The target is a phage protein from Nitrososphaeria.

Target sequence: MVRVIVSTLSPLDDNRWSYHVEVTESDGSGSQTRHKVSMDKEYYEKISNGIIGPEDFVKKSFEFLSKREDKDSILKEFNIKQIREYFPEYETEIKKTIREA

Starting antibody Fv, with heavy (HC) and light (LC) chains each numbered sequentially: VH: QVQLQQPGTDLVKPGASVKLSCKASGYTNGYIAIHWVKQRPGQGLEWIGNIFLNEGYANQNEKFKNKATLTVDKSSSTAYMHLSSLTSEDSAVYYCAIITLRTSYWGQGTTLTVSS VL: DIVMTQSQKFMSTSVGDRVSVTCKASQNVDDDVAWYQQKPGQSPKALIYSASNRASGVPDRFTGSGSGTDFTLTISDVQSEDLTEYFCEQLYGIPFTFGGGTKLEIK

Predicted starting complex, target first:
Amino acid sequence: MVRVIVSTLSPLDDNRWSYHVEVTESDGSGSQTRHKVSMDKEYYEKISNGIIGPEDFVKKSFEFLSKREDKDSILKEFNIKQIREYFPEYETEIKKTIREA
Amino acid sequence: QVQLQQPGTDLVKPGASVKLSCKASGYTNGYIAIHWVKQRPGQGLEWIGNIFLNEGYANQNEKFKNKATLTVDKSSSTAYMHLSSLTSEDSAVYYCAIITLRTSYWGQGTTLTVSS
Amino acid sequence: DIVMTQSQKFMSTSVGDRVSVTCKASQNVDDDVAWYQQKPGQSPKALIYSASNRASGVPDRFTGSGSGTDFTLTISDVQSEDLTEYFCEQLYGIPFTFGGGTKLEIK
Repeated sequence: MVRVIVSTLSPLDDNRWSYHVEVTESDGSGSQTRHKVSMDKEYYEKISNGIIGPEDFVKKSFEFLSKREDKDSILKEFNIKQIREYFPEYETEIKKTIREA
Repeated sequence: QVQLQQPGTDLVKPGASVKLSCKASGYTNGYIAIHWVKQRPGQGLEWIGNIFLNEGYANQNEKFKNKATLTVDKSSSTAYMHLSSLTSEDSAVYYCAIITLRTSYWGQGTTLTVSS
Repeated sequence: DIVMTQSQKFMSTSVGDRVSVTCKASQNVDDDVAWYQQKPGQSPKALIYSASNRASGVPDRFTGSGSGTDFTLTISDVQSEDLTEYFCEQLYGIPFTFGGGTKLEIK
């Protein structure tokens, strides 16, 4: 349904990274949203187990969000660990997605 | 069809450094990681770290933080492991591998001998 | 670090037998365990992923079981080419760690 493109903006420091994310509708409308997402290294390691890379983890997280809400409802700026506050199943489901990759 | 090419052997002197290569081909997904694994003669396997070809990000075993540095050249699909301050304890076969949660592909290994 | 223990370094068996190789994790690793076969002078070969899923091209006589901390690789109808070494590995947390290996030998 959507195409998700992730770009690393820069590390905020050794333990936190920032990403630019573009979400584009594949329905022919060309509608697109842009998001700025931060991620803690410790959180990445805890959830991903080092099995996928940090950019791929952000990409899969936005694919998770896009299945559950319209891209226009996704926050414009947030830390990726906040997803679990809105979707309690997030961490379990993202681990399943990583296993299936 | 996935292949990992490693040089077969390398002979080096104590105190020197070496850069081991692992050229990947035949993969269709740019999100792969190259894992590095050490095996001393008659011993088990030790995970050194992995590095993602597309991202250049590395996860590394703390045991090897002062011994091994992982890098990639994305344009040539080649991962590198730099080993420094070599001692006889570094004499081993070093494998590169693509390891996923569904399969794995292994290089033939590079036999490194550190000898005076 | 998560320690993976294969308590038997050597196991004796005969062609046609059923043998089980065990691996114990020092903490819960869910089912994030792989099993490898390694023949002398060769690279490891994946047999089992996610504790119980057979890798592509691996014969049906190889089965994996377990979750949490206790894992088993079972070889039914052992063939002469199976008389080699087996390693478990946890993929639950960095650093990934291997068991010490179990070598199957002719009885």

All structures and outcomes here are computed predictions, plausible but untested by experiment.

## Step 1: LC position 96

LC F96W, in CDR-L3, improves predicted binding and becomes the running best. Phenylalanine rests against target N49 and I51. Tryptophan keeps the I51 contact and hydrogen-bonds to the N49 backbone, so the benefit probably comes from its ring NH, a donor that phenylalanine lacks. Elsewhere, LC S50 gains a hydrogen bond to target R99, and LC I94 trades target G50 for E45.

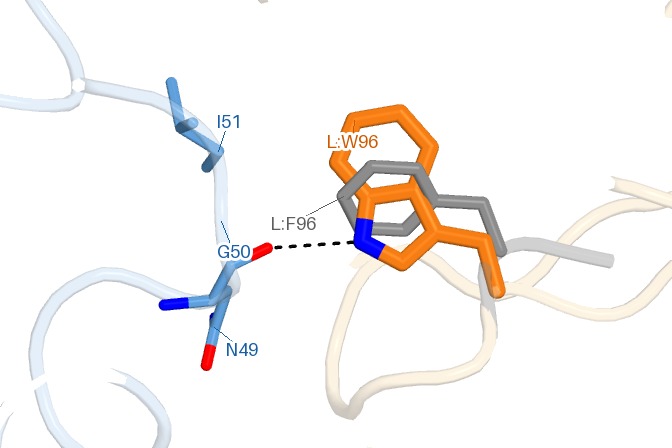
LC F96W with target N49, G50 and I51, showing the old side chain in gray, the new one in orange and target residues in blue. Each close-up shows one of several predicted models, with close polar atoms joined by dashes; some don't hold up in repeat predictions, and the text doesn't count them.

## Step 2: HC positions 50, 57 and 101

With HC N50H, Y57I and L101W together, predicted binding is far weaker, and the running best stands. Beforehand, HC N50 hydrogen-bonds to the target G50 backbone, HC Y57 lies against target W17, Y44 and P54, and HC L101 meets target I51 and R99. The variant cannot be placed reliably on the target, and no single swap can be blamed.

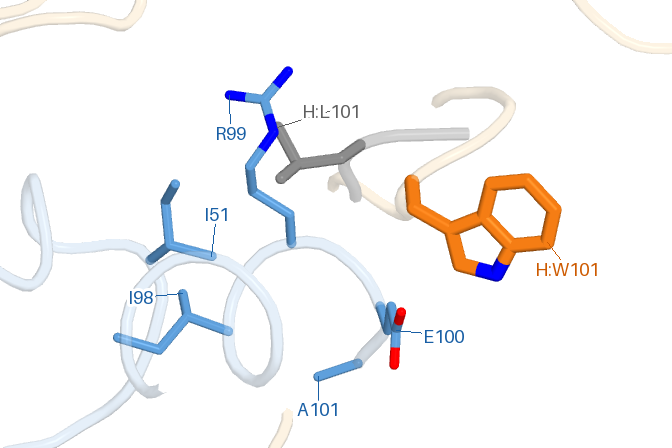
HC L101W overlaid on the earlier design's pose, near target I51, I98 and R99.

## Step 3: LC position 32

LC D32Y, in CDR-L1, gives stronger predicted binding and is carried forward. Aspartate's salt bridge to target R99 gives way to tyrosine packing against target N49. The bridge may be dispensable because neighboring LC D31 also pairs with that arginine, leaving this position free to bury surface with a ring.

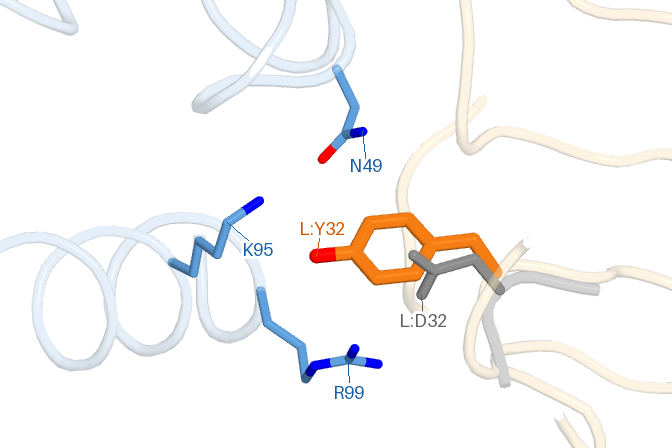
LC D32Y with target N49, K95 and R99.

## Step 4: HC position 57

Predicted binding is essentially unchanged by HC Y57F, in CDR-H2, and the swap is not kept. Phenylalanine covers target W17, Y44 and P54 as tyrosine does, suggesting that the hydroxyl adds little on this largely nonpolar patch.

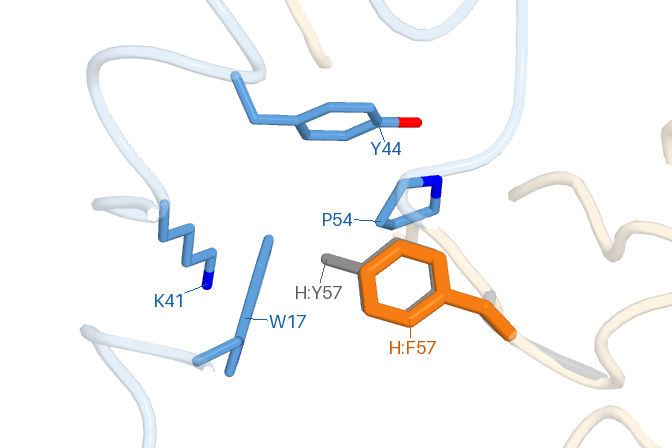
HC Y57F with target W17, Y44 and P54.

## Step 5: HC position 57

HC Y57P sharply reduces predicted binding and is discarded. No dependable arrangement of the complex emerges. Proline probably cannot replace the aromatic face presented to target W17, Y44 and P54, and its constrained backbone may also distort the loop.

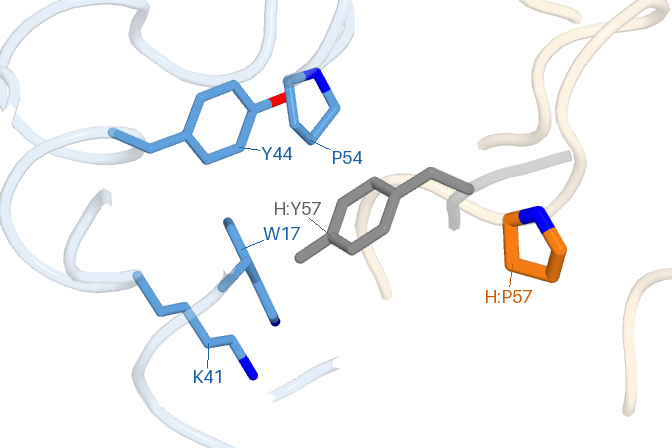
HC Y57P overlaid on the earlier design's pose, near target W17, Y44 and P54.

## Step 6: HC position 54

After HC N54H, in CDR-H2, predicted binding is about the same, so the running best stays. Asparagine has no persistent target contact, and histidine only grazes target E55, consistent with a position on the rim of the interface.

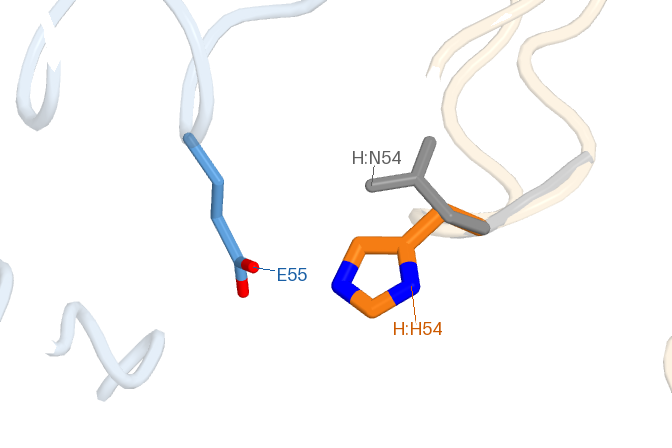
HC N54H beside target E55.

## Step 7: HC positions 54 and 57, LC position 94

Combining HC N54H, HC Y57F and LC I94L leaves predicted binding effectively unchanged, and the set is not adopted. The histidine again brushes target E55, and the phenylalanine preserves tyrosine's contacts. In CDR-L3, leucine retains isoleucine's contact with target E45 and adds G50, while HC R102 picks up target E100. These additions bring no evident net benefit.

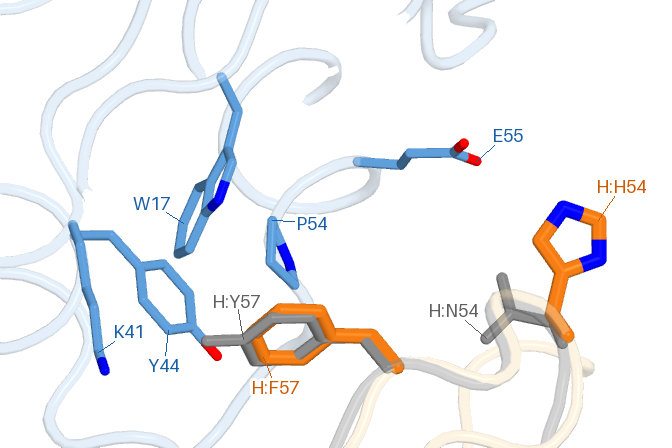
HC Y57F and N54H with target W17, Y44, P54 and E55.

## Step 8: HC position 52

Predicted binding is much weaker with HC F52D, which is dropped. This CDR-H2 phenylalanine lies along target I51, I52 and G53, whereas the aspartate variant has no trustworthy placement. A short, charged side chain likely gives up the packing and is costly to bury against this nonpolar loop.

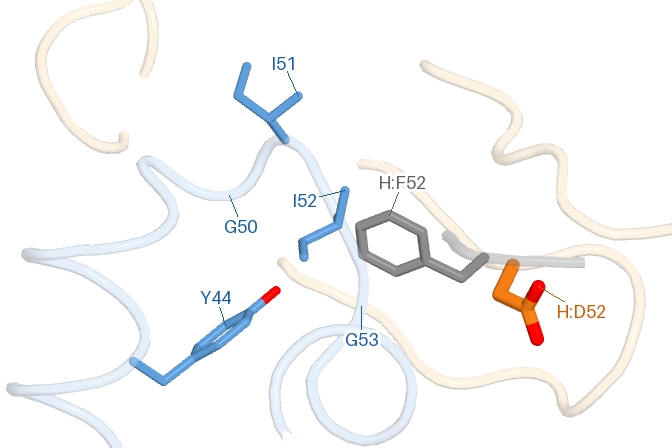
HC F52D overlaid on the earlier design's pose, near target I51, I52 and G53.

## Step 9: LC position 94

On its own, LC I94L makes no appreciable difference to predicted binding and is not retained. Leucine again reaches target G50 as well as E45. The site appears to accept either of these similarly sized aliphatic side chains.

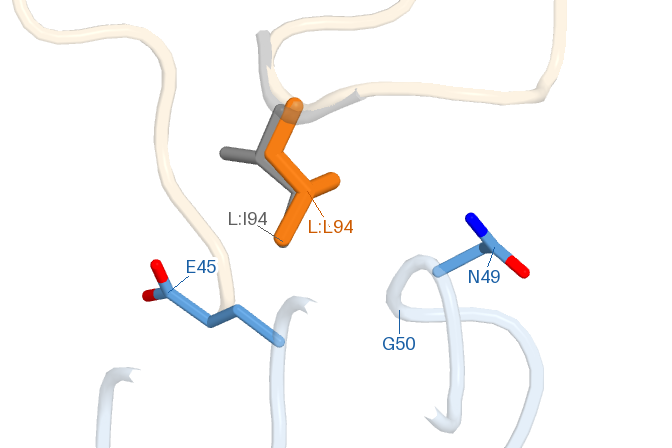
LC I94L with target E45, N49 and G50.

## Step 10: LC position 32

LC Y32S weakens predicted binding, so tyrosine remains. Serine loses the packing against target N49 and makes only a glancing contact with target R99. Tyrosine thus outperforms both serine and aspartate, suggesting that its ring contributes more than the mere removal of a negative charge would.

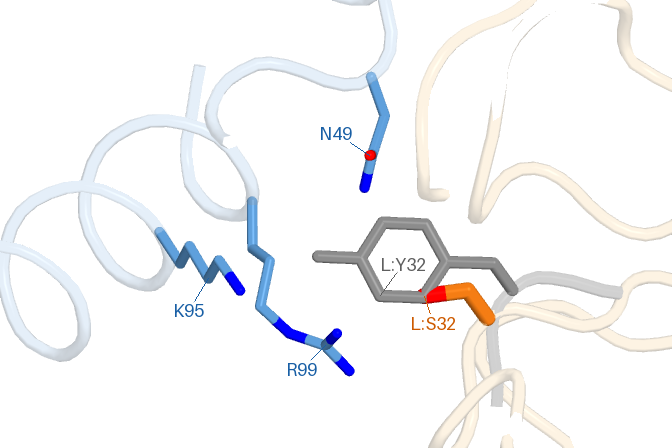
LC Y32S with target N49, K95 and R99.

## Step 11: HC position 55

HC E55Q, in CDR-H2, greatly reduces predicted binding and is rejected. The glutamate sits against target G53, P54 and E55 and hydrogen-bonds to the backbone of target E55 and D56, despite the like charge of target E55. Glutamine yields no reliable complex. Backbone NH groups at the start of a helix often favor a carboxylate, and that attraction may outweigh the repulsion here.

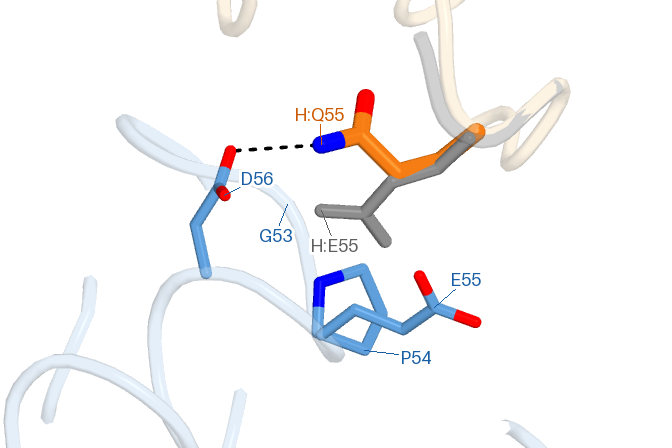
HC E55Q with target G53, P54, E55 and D56.

## Step 12: HC positions 50 and 101, LC position 31

HC N50D, HC L101V and LC D31E jointly make predicted binding far weaker, and none is kept. The variant's position on the target is uncertain. Aspartate lacks asparagine's donor for the target G50 backbone, valine has less reach toward target I51 and R99, and glutamate could shift the salt bridge to target R99. Any of these might contribute.

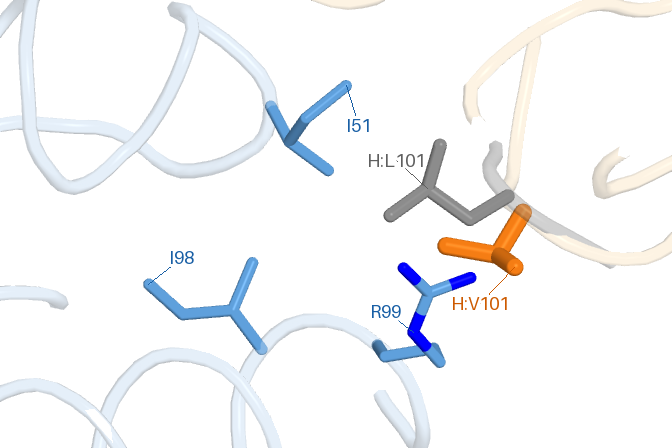
HC L101V overlaid on the earlier design's pose, near target I51, I98 and R99.

## Step 13: LC position 50

With LC S50D, in CDR-L2, predicted binding is severely reduced, and serine stays. Serine hydrogen-bonds to target R99, and aspartate could in principle form a salt bridge there, yet no credible placement results. The contacts do not explain this loss.

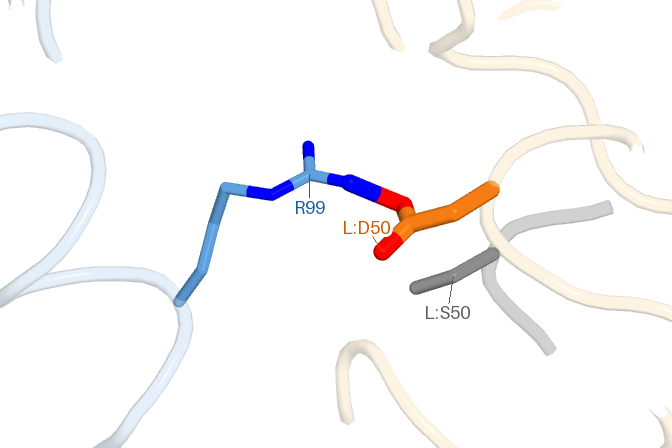
LC S50D beside target R99.

## Step 14: LC position 94

LC I94W leads to much weaker predicted binding and is set aside. Tryptophan touches target E45 and G50, as the tolerated leucine does. However, HC N50 loses its hydrogen bond to target G50, HC F52 loses target I51, and HC E55 loses target G53. The bulky ring seems to push the target loop away from CDR-H2.

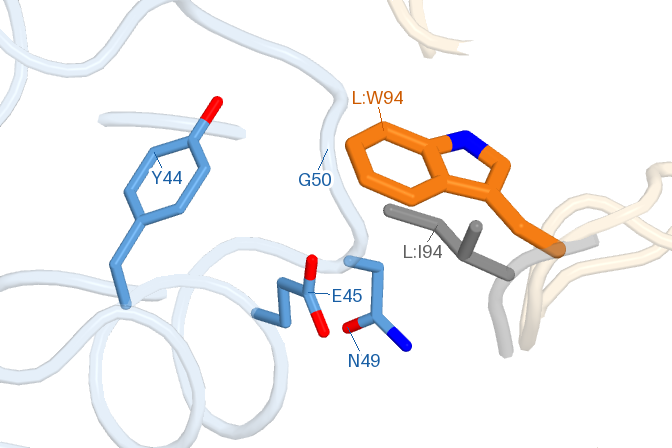
LC I94W with target Y44, E45, N49 and G50.

## Step 15: HC positions 57 and 103, LC position 55

Together, HC Y57F, HC T103R and LC A55H improve predicted binding, and all enter the running best. HC F57 keeps tyrosine's contacts. In CDR-H3, HC R103 lightly touches target A101, where threonine had no lasting contact, while LC position 55 has no steady target contact before or after. HC T100 now nestles against target I51 and A101 and hydrogen-bonds to the A101 backbone, as LC S50 loses its bond to target R99.

Since HC Y57F alone is neutral, the gain may reflect the other swaps resettling CDR-H3, but neither is tested separately.

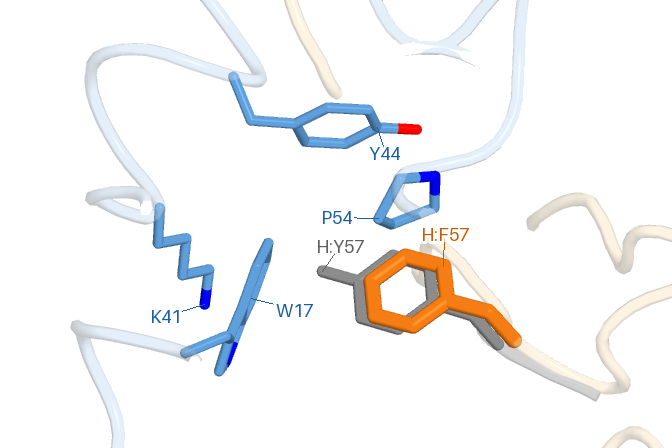
HC Y57F with target W17, K41, Y44 and P54.

## The resulting design

The overall best design, from step 15, carries HC Y57F and T103R with LC D32Y, A55H and F96W. Its predicted binding is far stronger than that of the starting design, and its interface is modelled with confidence.

Final sequence: VH: QVQLQQPGTDLVKPGASVKLSCKASGYTNGYIAIHWVKQRPGQGLEWIGNIFLNEGFANQNEKFKNKATLTVDKSSSTAYMHLSSLTSEDSAVYYCAIITLRRSYWGQGTTLTVSS VL: DIVMTQSQKFMSTSVGDRVSVTCKASQNVDDYVAWYQQKPGQSPKALIYSASNRHSGVPDRFTGSGSGTDFTLTISDVQSEDLTEYFCEQLYGIPWTFGGGTKLEIK

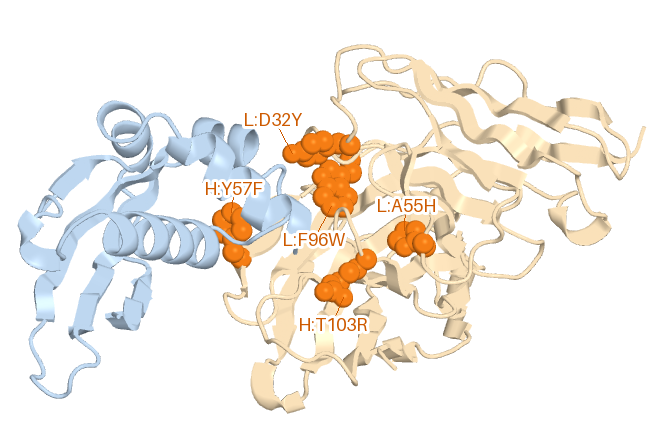
The whole final complex, with the target in pale blue, the binder in pale orange and side chains that differ from the start as orange spheres.

## What the predictions favor

The predictions favor a binder that surrounds the target loop from N49 to G53. On the light chain, that means tyrosine at LC 32 against target N49, tryptophan at LC 96 bonding to that residue's backbone, and a medium aliphatic side chain at LC 94. On the heavy chain, it means phenylalanine at HC 52 along the loop, glutamate at HC 55 against the start of the following helix, and tyrosine or phenylalanine at HC 57 over target W17, Y44 and P54.

The final model also holds target G50 through HC N50, target I51 through HC T100 and L101, and target R99 through LC D31, although no swap isolates these contributions.

The predictions disfavor aspartate at HC 52 or LC 50, glutamine at HC 55, proline at HC 57, a small polar residue at LC 32 and tryptophan's bulk at LC 94. Both combinations that alter HC N50 and L101 also fare badly, so those residues are best left in place.